# Mutating a nanobody against a bacterial putative repressor

A glutamate juts from a helix of the target, a bacterial putative repressor, placing a negative charge beside a patch of hydrophobic side chains. This is the site approached by the binder, a nanobody.

Target sequence: MAKKTRHKGDEAGRPAKTLHVDAEHKAAVGRRLRRIEGQVRGIEQMIEEDRYCVDILTQIAAVHSGLRAVAKETLRHHLRHCVRDAMANDPGSLERTIEELLEVYHRVR

Starting nanobody: QVQLVETGGGLVQPGGSLRLSCTASGFISNIDYMTWYRQAPGKQRELVAVILIVVDLINYTDSVRGRFTISRDNTKNMVYLQMNSLKPEDTAVYYCNVNSNDSWGQGTQVTVSS

Backbone model:
């Protein structure tokens, strides 16, 4: 009787960078994204109502600020794990790992 | 084009403390992270501590965790390494770096003598 012959879940597969759930992080980012969704719908309604462009642009700026906060928190969460793993298992890779992720972050901001 | 100057090293007895400083000068537009390394005679330079300023994250190599503290001056250009409970195996030349800059400073010698 061989349990190992079953391969459910291998593909994507390494669920990840981590199987370990960070539910608190996911919940916080999710709440912020749901708020941003509502703000985007509000902008659509303002356009349908022919609202003043300055009011529309102000709401667009608020959405952009919210997305920037999500990007920062996503990076912070990921770097916490990458830095911990590199310091424990492969310290020689730490600077490269940090630089690669920061390069992406600077392009997104 | 960043110049790094490490200071604060010296001779100290086991159990003692030292505070190292790193001053970065030259063109400094954005400091994303800073690191401390050390190199003992005959050994490779090893990572000691990192502070990722952009995301407020700090970490240490296991051999110094709980004894060393990396911090920086909010007015910028300076990073510190507070070293407590020093041991003979902490004896090394200590170096800082900023954003993986290619040029190293002279370092500062820390000697822990029993």
């Amino acid at each position: 009787m061989a349990k190992k012959t079953r391969h459910k879940g291998d593909e994507a597969g390494r669920p990840a960078k981590t199987l370990h759930v960070d539910a608190e992080h996911k919940a916080a980012v999710g709440r912020r994204l749901r708020r941003i969704e509502g703000q985007v719908r509000g902008i659509e309604q303002m356009i349908e109502e022919d609202r003043y462009c300055v009011d529309i642009l102000t709401q667009i700026a608020a959405v952009h600020s919210g997305l920037r906060a999500v990007a920062k928190e996503t990076l912070r969460h990921h770097l916490r794990h990458c830095v911990r793993d590199a310091m424990a298992n492969d310290p020689g890779s730490l600077e490269r790992t940090i630089e690669e992720l920061l390069e992406v972050y600077h392009r997104v901001r | 084009q960043v110049q790094l100057v490490e200071t604060g090293g010296g001779l100290v007895q086991p159990g003692g403390s030292l505070r190292l400083s790193c001053t970065a000068s030259g063109f400094i537009s954005n400091i994303d992270y800073m690191t401390w390394y050390r190199q003992a005679p005959g050994k490779q330079r090893e990572l000691v501590a990192v502070i990722l300023i952009v995301v407020d994250l700090i970490n240490y190599t296991d051999s110094v965790r709980g004894r060393f503290t990396i911090s920086r001056d909010n007015t910028k250009n300076m990073v510190y390494l507070q070293m407590n409970s020093l041991k003979p195996e902490d004896t090394a030349v200590y170096y800082c770096n900023v954003n993986s800059n290619d040029s190293w400073g002279q370092g500062t010698q820390v000697t822990v003598s029993s």

All structures and binding outcomes here are computed predictions, not measurements. Residues are numbered sequentially along each chain, not by an antibody scheme.

At the start, that glutamate, Glu95, accepts hydrogen bonds from the binder's Tyr37 and Ser100. The binder's CDR2 loop covers target Leu75, Leu79, Val83 and Ile98, flanked by Arg76 and Arg80, while CDR1 reaches target Glu99, Leu102 and His106. Each candidate mutates the reference, meaning the best binder so far, and is compared with it.

## L52F+V55I+L57M

Q: Does L52F+V55I+L57M lose or gain predicted affinity?

A: It loses affinity in the model and is dropped. The original CDR2 residues cover target Leu75, Arg76, Leu79, Arg80 and Ile98, whereas the candidate cannot be placed reliably. The replacements are all hydrophobic, which suggests that shape matters too.

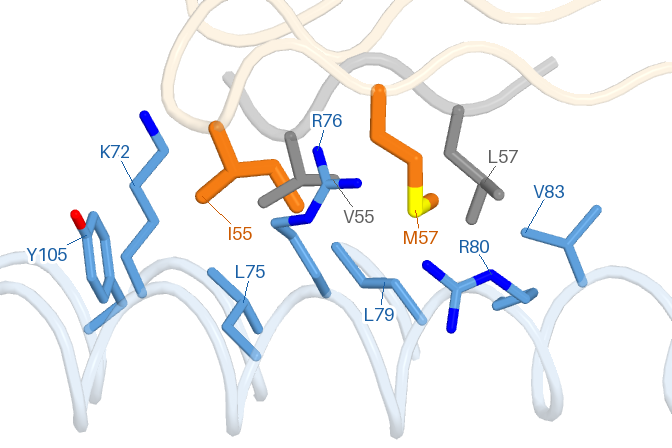
V55I and L57M near target Leu75, Arg76, Leu79 and Arg80, with old side chains gray, new ones orange and target residues blue. Here and below, any dashes link polar atoms that lie close in one sampled model; the text counts only contacts that most of the models share.

## L57R

Q: Is L57R a help, a hindrance or neither for modelled binding?

A: A hindrance, so the leucine stays. Binder Leu57 rests against target Leu79 and Arg80, and with arginine no dependable binding mode emerges. A positive charge is probably unwelcome between a hydrophobic side chain and another arginine.

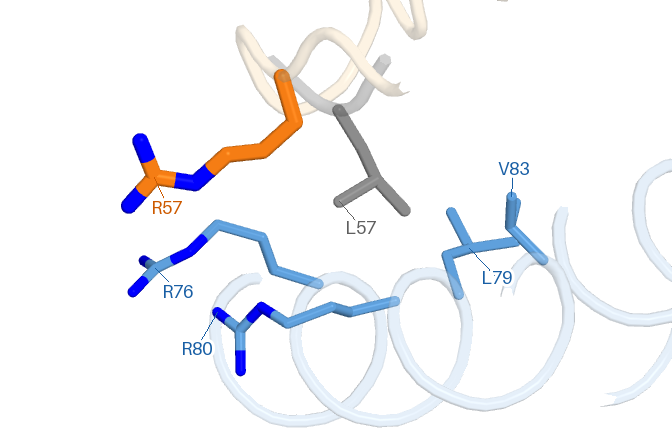
L57R beside target Arg76, Leu79, Arg80 and Val83.

## V54I+V55P+N99W

Q: Does V54I+V55P+N99W improve predicted binding?

A: No, it is a regression and is discarded. Binder Val55 contacts target Leu75 and makes a backbone hydrogen bond to Arg76, while binder Val54 and Asn99 only graze the surface. Proline might distort that backbone, but the candidate's placement is too uncertain to say.

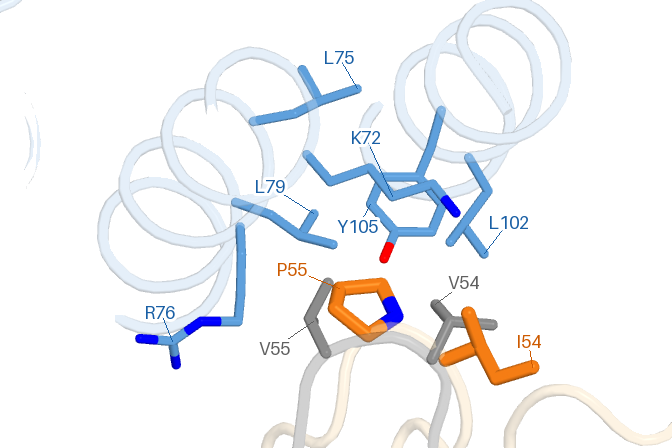
V55P and V54I near target Leu75, Arg76, Leu102 and Tyr105.

## V54I

Q: Does V54I alone lose or gain computed affinity?

A: Neither, and the reference stands. Binder Val54 skims target Lys72 and Leu102, whereas isoleucine settles against Leu102, Tyr105 and Arg109. The added contact brings no evident benefit, though its tolerance suggests that the previous loss involves V55P or N99W.

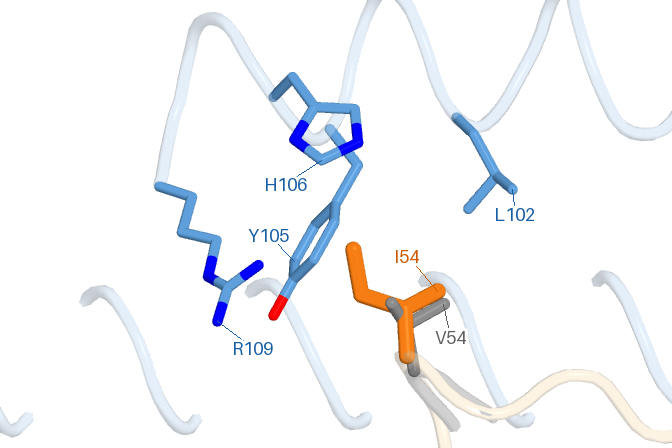
V54I beside target Leu102, Tyr105, His106 and Arg109.

## D32V+L57W+N59Y

Q: What is the verdict on D32V+L57W+N59Y: help, hindrance or neither?

A: A predicted hindrance, so none is kept. Binder Asp32 hydrogen-bonds to target His106, which a valine side chain cannot do. Binder Leu57 and Asn59 lie along target Leu79, Arg80, Val83 and Met87, where aromatic rings may be too bulky. No trustworthy complex emerges to separate these possibilities.

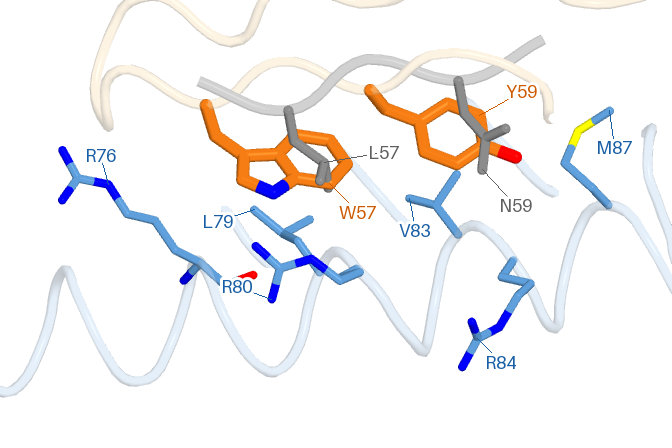
L57W and N59Y near target Leu79, Arg80, Val83 and Met87.

## N97R

Q: Does N97R represent an improvement in modelled binding?

A: Yes, and it becomes the reference. Asn97, in the binder's CDR3, has no consistent partner, but the longer, positive arginine forms a salt bridge with target Glu95. Binder Ser100 trades its hydrogen bond to Glu95 for a backbone bond to target Glu99, and binder Leu52 picks up target Val83. The charge pairing is the likeliest source of the gain.

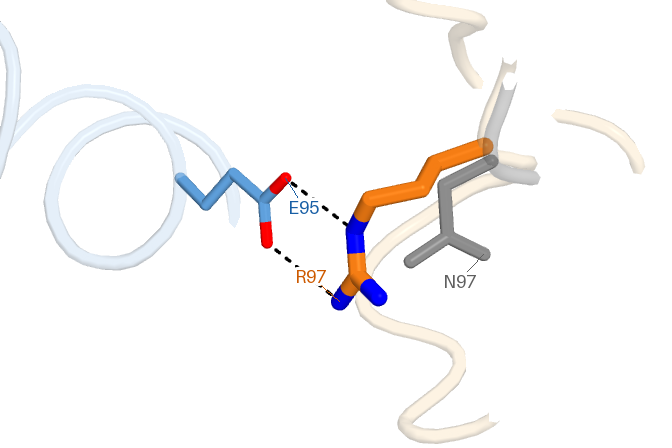
N97R beside target Glu95.

## L52R

Q: Is L52R expected to lose or gain affinity?

A: It is predicted to lose a great deal, and is dropped. Binder Leu52 sits among target Leu79, Val83 and Ile98, and the arginine variant finds no convincing fit. Burying a charge in this oily patch would presumably strip away its water without supplying a partner.

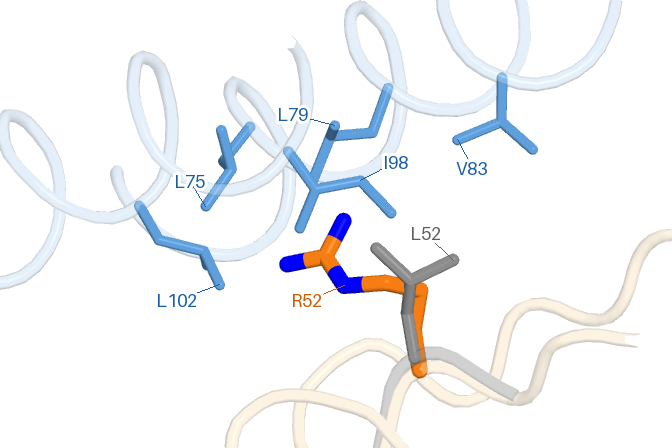
L52R, laid onto the earlier design's pose, near target Leu79, Val83 and Ile98.

## V50M+V55Y

Q: Does V50M+V55Y help predicted binding, hinder it or do neither?

A: It hinders severely, so both valines remain. Binder Val50 touches target Leu94, and binder Val55 fits against target Leu75 and Arg76. The larger replacements may overcrowd the interface, but the candidate has no reliable placement and neither mutation is tested alone.

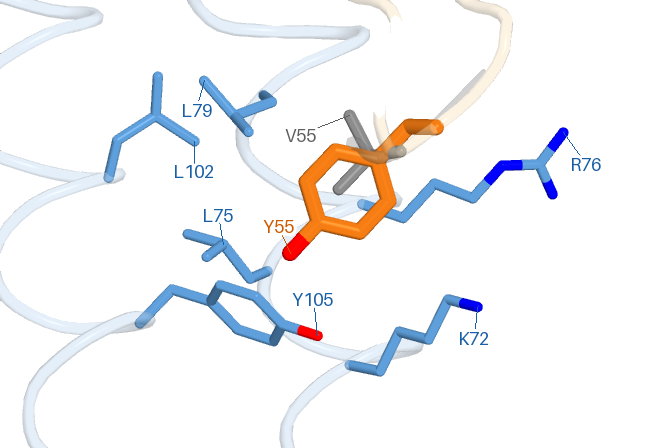
V55Y near target Lys72, Leu75, Arg76 and Tyr105.

## T35L

Q: Is T35L an improvement in computed binding?

A: Yes, and it joins N97R in the reference. Thr35 in the binder's CDR1 hardly reaches target Glu95, while leucine lies against it, plausibly along the carbon stem of the glutamate. Binder Tyr37, Val50 and Val54 gain contact with target Pro91, Val83 and Tyr105 respectively. Contacts with target Leu94 are lost, as is binder Leu52's with Val83, so the benefit may partly reflect a resettling of the interface.

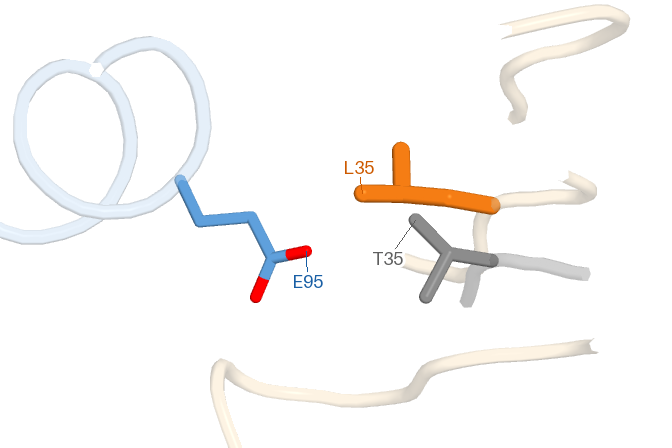
T35L beside target Glu95.

## N99S

Q: Does N99S lose or gain modelled affinity?

A: Neither, so the asparagine stays. Both side chains merely brush target Glu99, and swapping one small polar group for another probably matters little at such a loose contact.

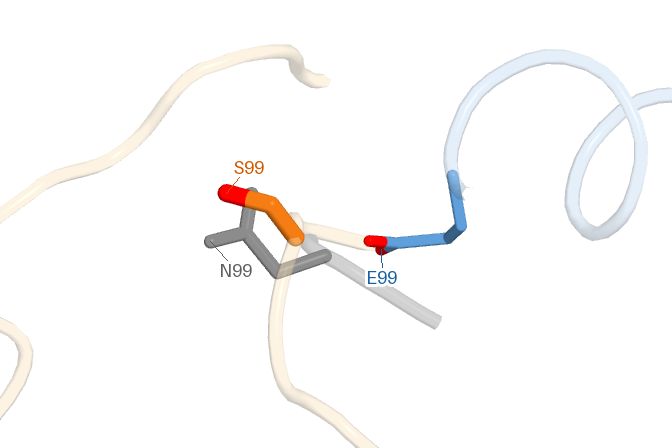
N99S beside target Glu99.

## L57F

Q: For predicted binding, is L57F a help, a hindrance or neither?

A: A hindrance, and it is not kept. Binder Leu57 spans target Arg76, Leu79 and Arg80. Phenylalanine keeps Arg80 and reaches Val83 but leaves Arg76 and Leu79, with mixed gains and losses elsewhere. The flat ring seems to suit this helix less well than branched leucine.

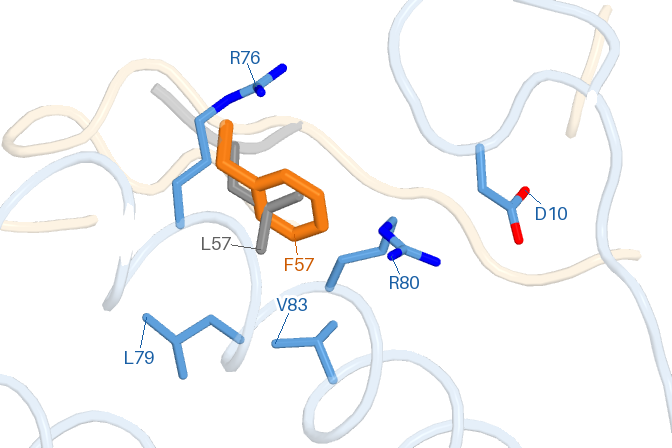
L57F, with the old binder laid onto the new pose, near target Arg76, Leu79, Arg80 and Val83.

## L35M

Q: Does L35M improve on the reference?

A: No; predicted binding is neither better nor worse, and binder Leu35 stays. Methionine retains the contact with target Glu95 and adds Leu94, while binder Val50 loses target Met87. Either hydrophobic side chain appears to fill this space adequately.

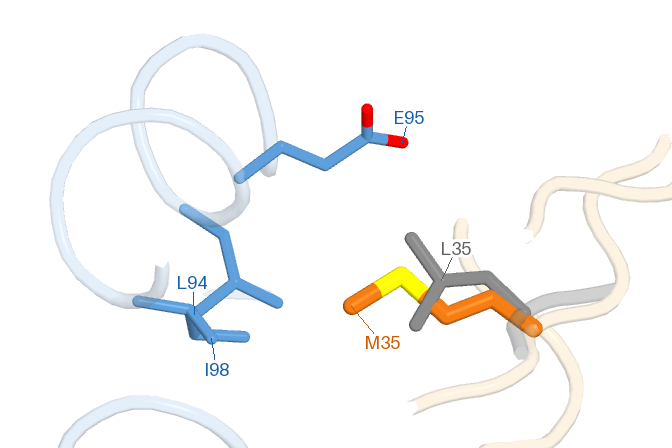
L35M beside target Leu94, Glu95 and Ile98.

## Y33D+V54S+N99L

Q: Does computed affinity fall or rise with Y33D+V54S+N99L?

A: It falls, leaving the reference unchanged. Aspartate gives up binder Tyr33's contact with target Ile98 and its hydrogen bond to Glu99. Serine only skims target Leu102 and Tyr105, where valine sits snugly. Binder Leu99 does reach target Glu95, Ile98 and Glu99, but lost packing and a new negative charge near those glutamates may outweigh that.

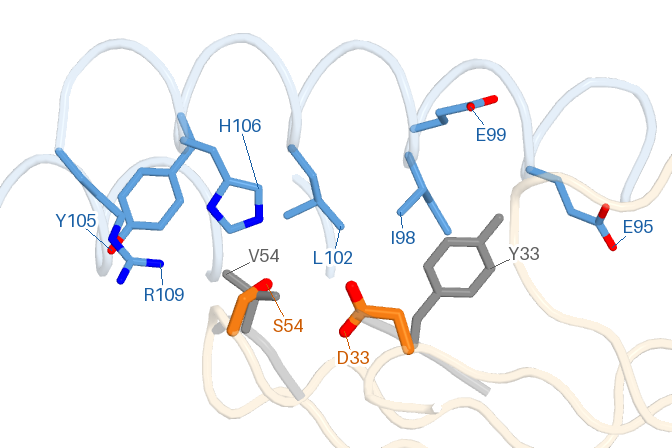
V54S and Y33D near target Ile98, Glu99, Leu102 and Tyr105.

## V54P+N59R

Q: What is the verdict on V54P+N59R for modelled binding?

A: A help, and both are carried forward. Binder Pro54 keeps valine's contacts with target Leu102 and Tyr105, adds His106 and may stiffen CDR2. Binder Arg59 keeps asparagine's contact with target Val83 and also lies against Arg80, despite their like charges. Binder Leu52 regains target Ile98. Better packing may outweigh the repulsion, though neither mutation can be credited alone.

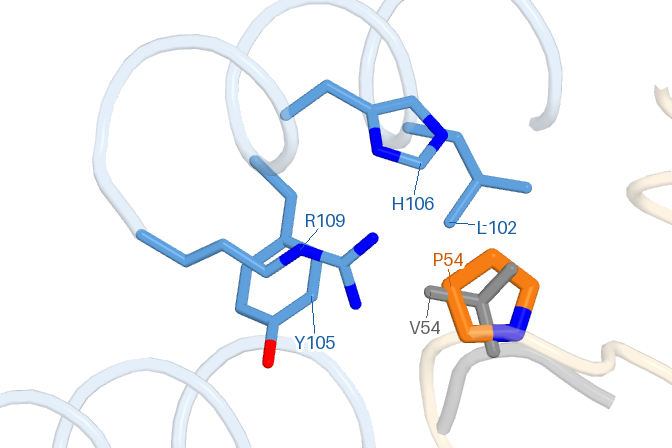
V54P beside target Leu102, Tyr105, His106 and Arg109.

## D32S

Q: Does D32S represent an improvement in predicted binding?

A: No; it is about level, and binder Asp32 stays. Serine loses the hydrogen bond to target His106 and most of the contact with Leu102, and binder Pro54 also parts from His106. These edge contacts therefore look dispensable.

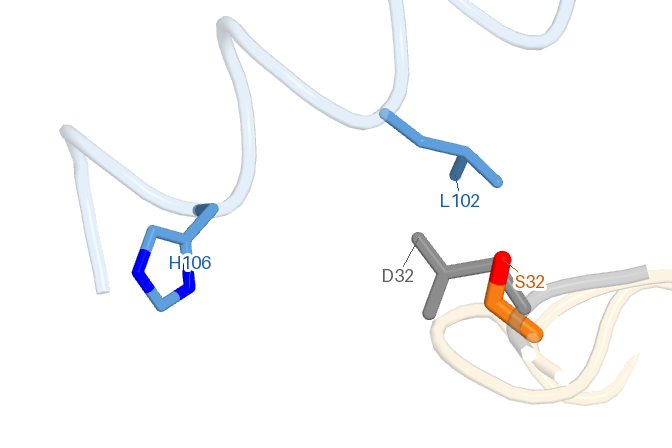
D32S beside target Leu102 and His106.

## Y33T+L52I+S100N

Q: Does Y33T+L52I+S100N lose or gain affinity relative to the reference?

A: It gains predicted affinity and becomes the reference. Binder Thr33 keeps target Ile98 but gives up tyrosine's hydrogen bond to Glu99. Binder Ile52 adds target Leu102 to Leu79 and Ile98. Binder Asn100 hydrogen-bonds to Glu99 and rests against Glu95, where serine bonds to both, and binder Tyr37 gains packing against Glu95. A better fit to the hydrophobic patch is a plausible cause, but the individual effects are unresolved.

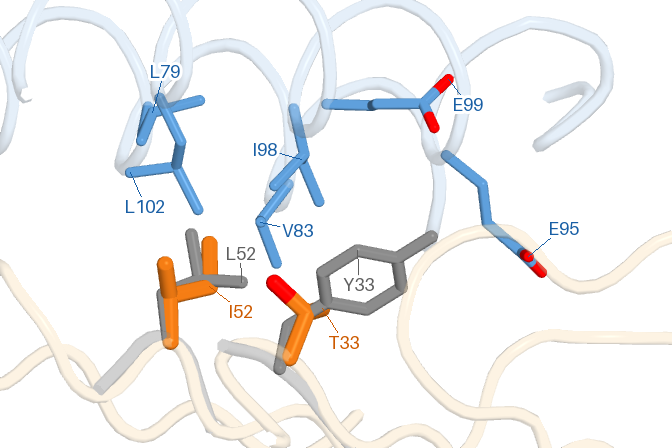
L52I and Y33T near target Leu79, Ile98, Glu99 and Leu102.

## L35T+I52V

Q: Is L35T+I52V expected to help binding, hinder it or do neither?

A: It is expected to hinder, and is set aside. Binder Thr35 replaces leucine's packing against target Glu95 with a hydrogen bond, and the shorter binder Val52 keeps target Ile98 and Leu102 but loses Leu79. New contacts with target Lys72 and Arg96 apparently do not compensate. As with T35L, filling space seems worth more at position 35 than a polar group.

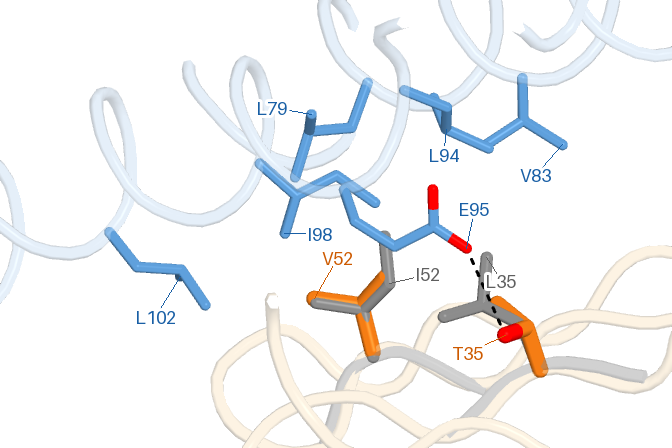
I52V and L35T near target Leu79, Glu95, Ile98 and Leu102.

## I52W

Q: Does I52W improve computed binding?

A: No, it is a large regression, and the isoleucine stays. Binder Ile52 nestles among target Leu79, Ile98 and Leu102, whereas tryptophan yields no credible arrangement of the complex. Its double ring is probably too big for the space.

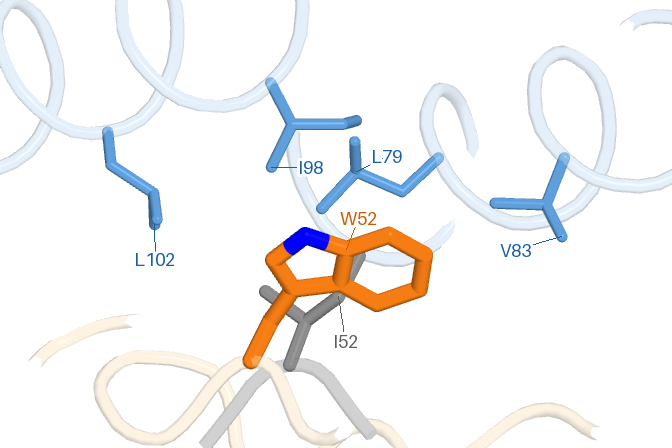
I52W near target Leu79, Val83, Ile98 and Leu102.

## Y33T+T35L+L52I+V54P+N59R+N97R+S100N

The best design overall carries these mutations and is predicted to bind far better than the starting nanobody, with a confidently modelled interface.

Final nanobody: QVQLVETGGGLVQPGGSLRLSCTASGFISNIDTMLWYRQAPGKQRELVAVIIIPVDLIRYTDSVRGRFTISRDNTKNMVYLQMNSLKPEDTAVYYCRVNNNDSWGQGTQVTVSS

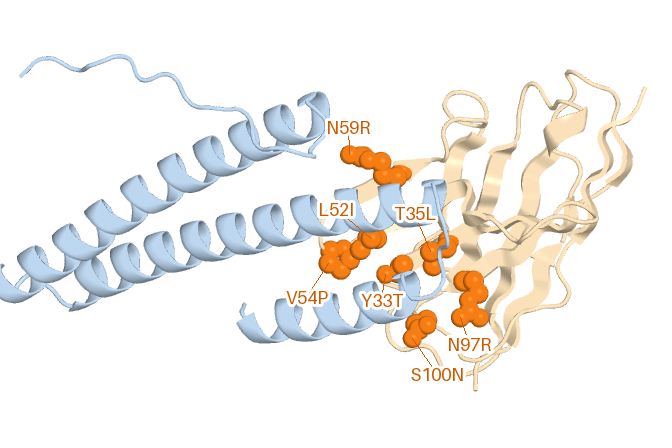
The whole final complex, with the target pale blue, the binder pale orange and side chains that differ from the start as orange spheres.

At the centre, the predictions favor medium-sized aliphatic side chains. Binder Ile52 meets target Leu79, Ile98 and Leu102, while binder Val55 and Leu57 follow the target helix from Leu75 to Arg80. Leucine also serves at position 52, but every candidate altering 55 or 57 fares worse, although 55 is never changed alone.

Around target Glu95, they favor a positive arginine at binder position 97 and leucine or methionine at 35, alongside the hydrogen bond from framework Tyr37. N97R and T35L are the gains traceable to single mutations. Binder Thr33, Ile52, Pro54, Arg59 and Asn100 are supported only in combinations, and positions 32 and 99 tolerate serine.

The predictions argue against arginine or aromatic rings at binder positions 52 and 57 and, less certainly, against enlarging 50 and 55 or putting small polar residues at both 33 and 54. What they favor overall is a close aliphatic fit on the target's hydrophobic patch, with a positive charge reaching the glutamate beside it.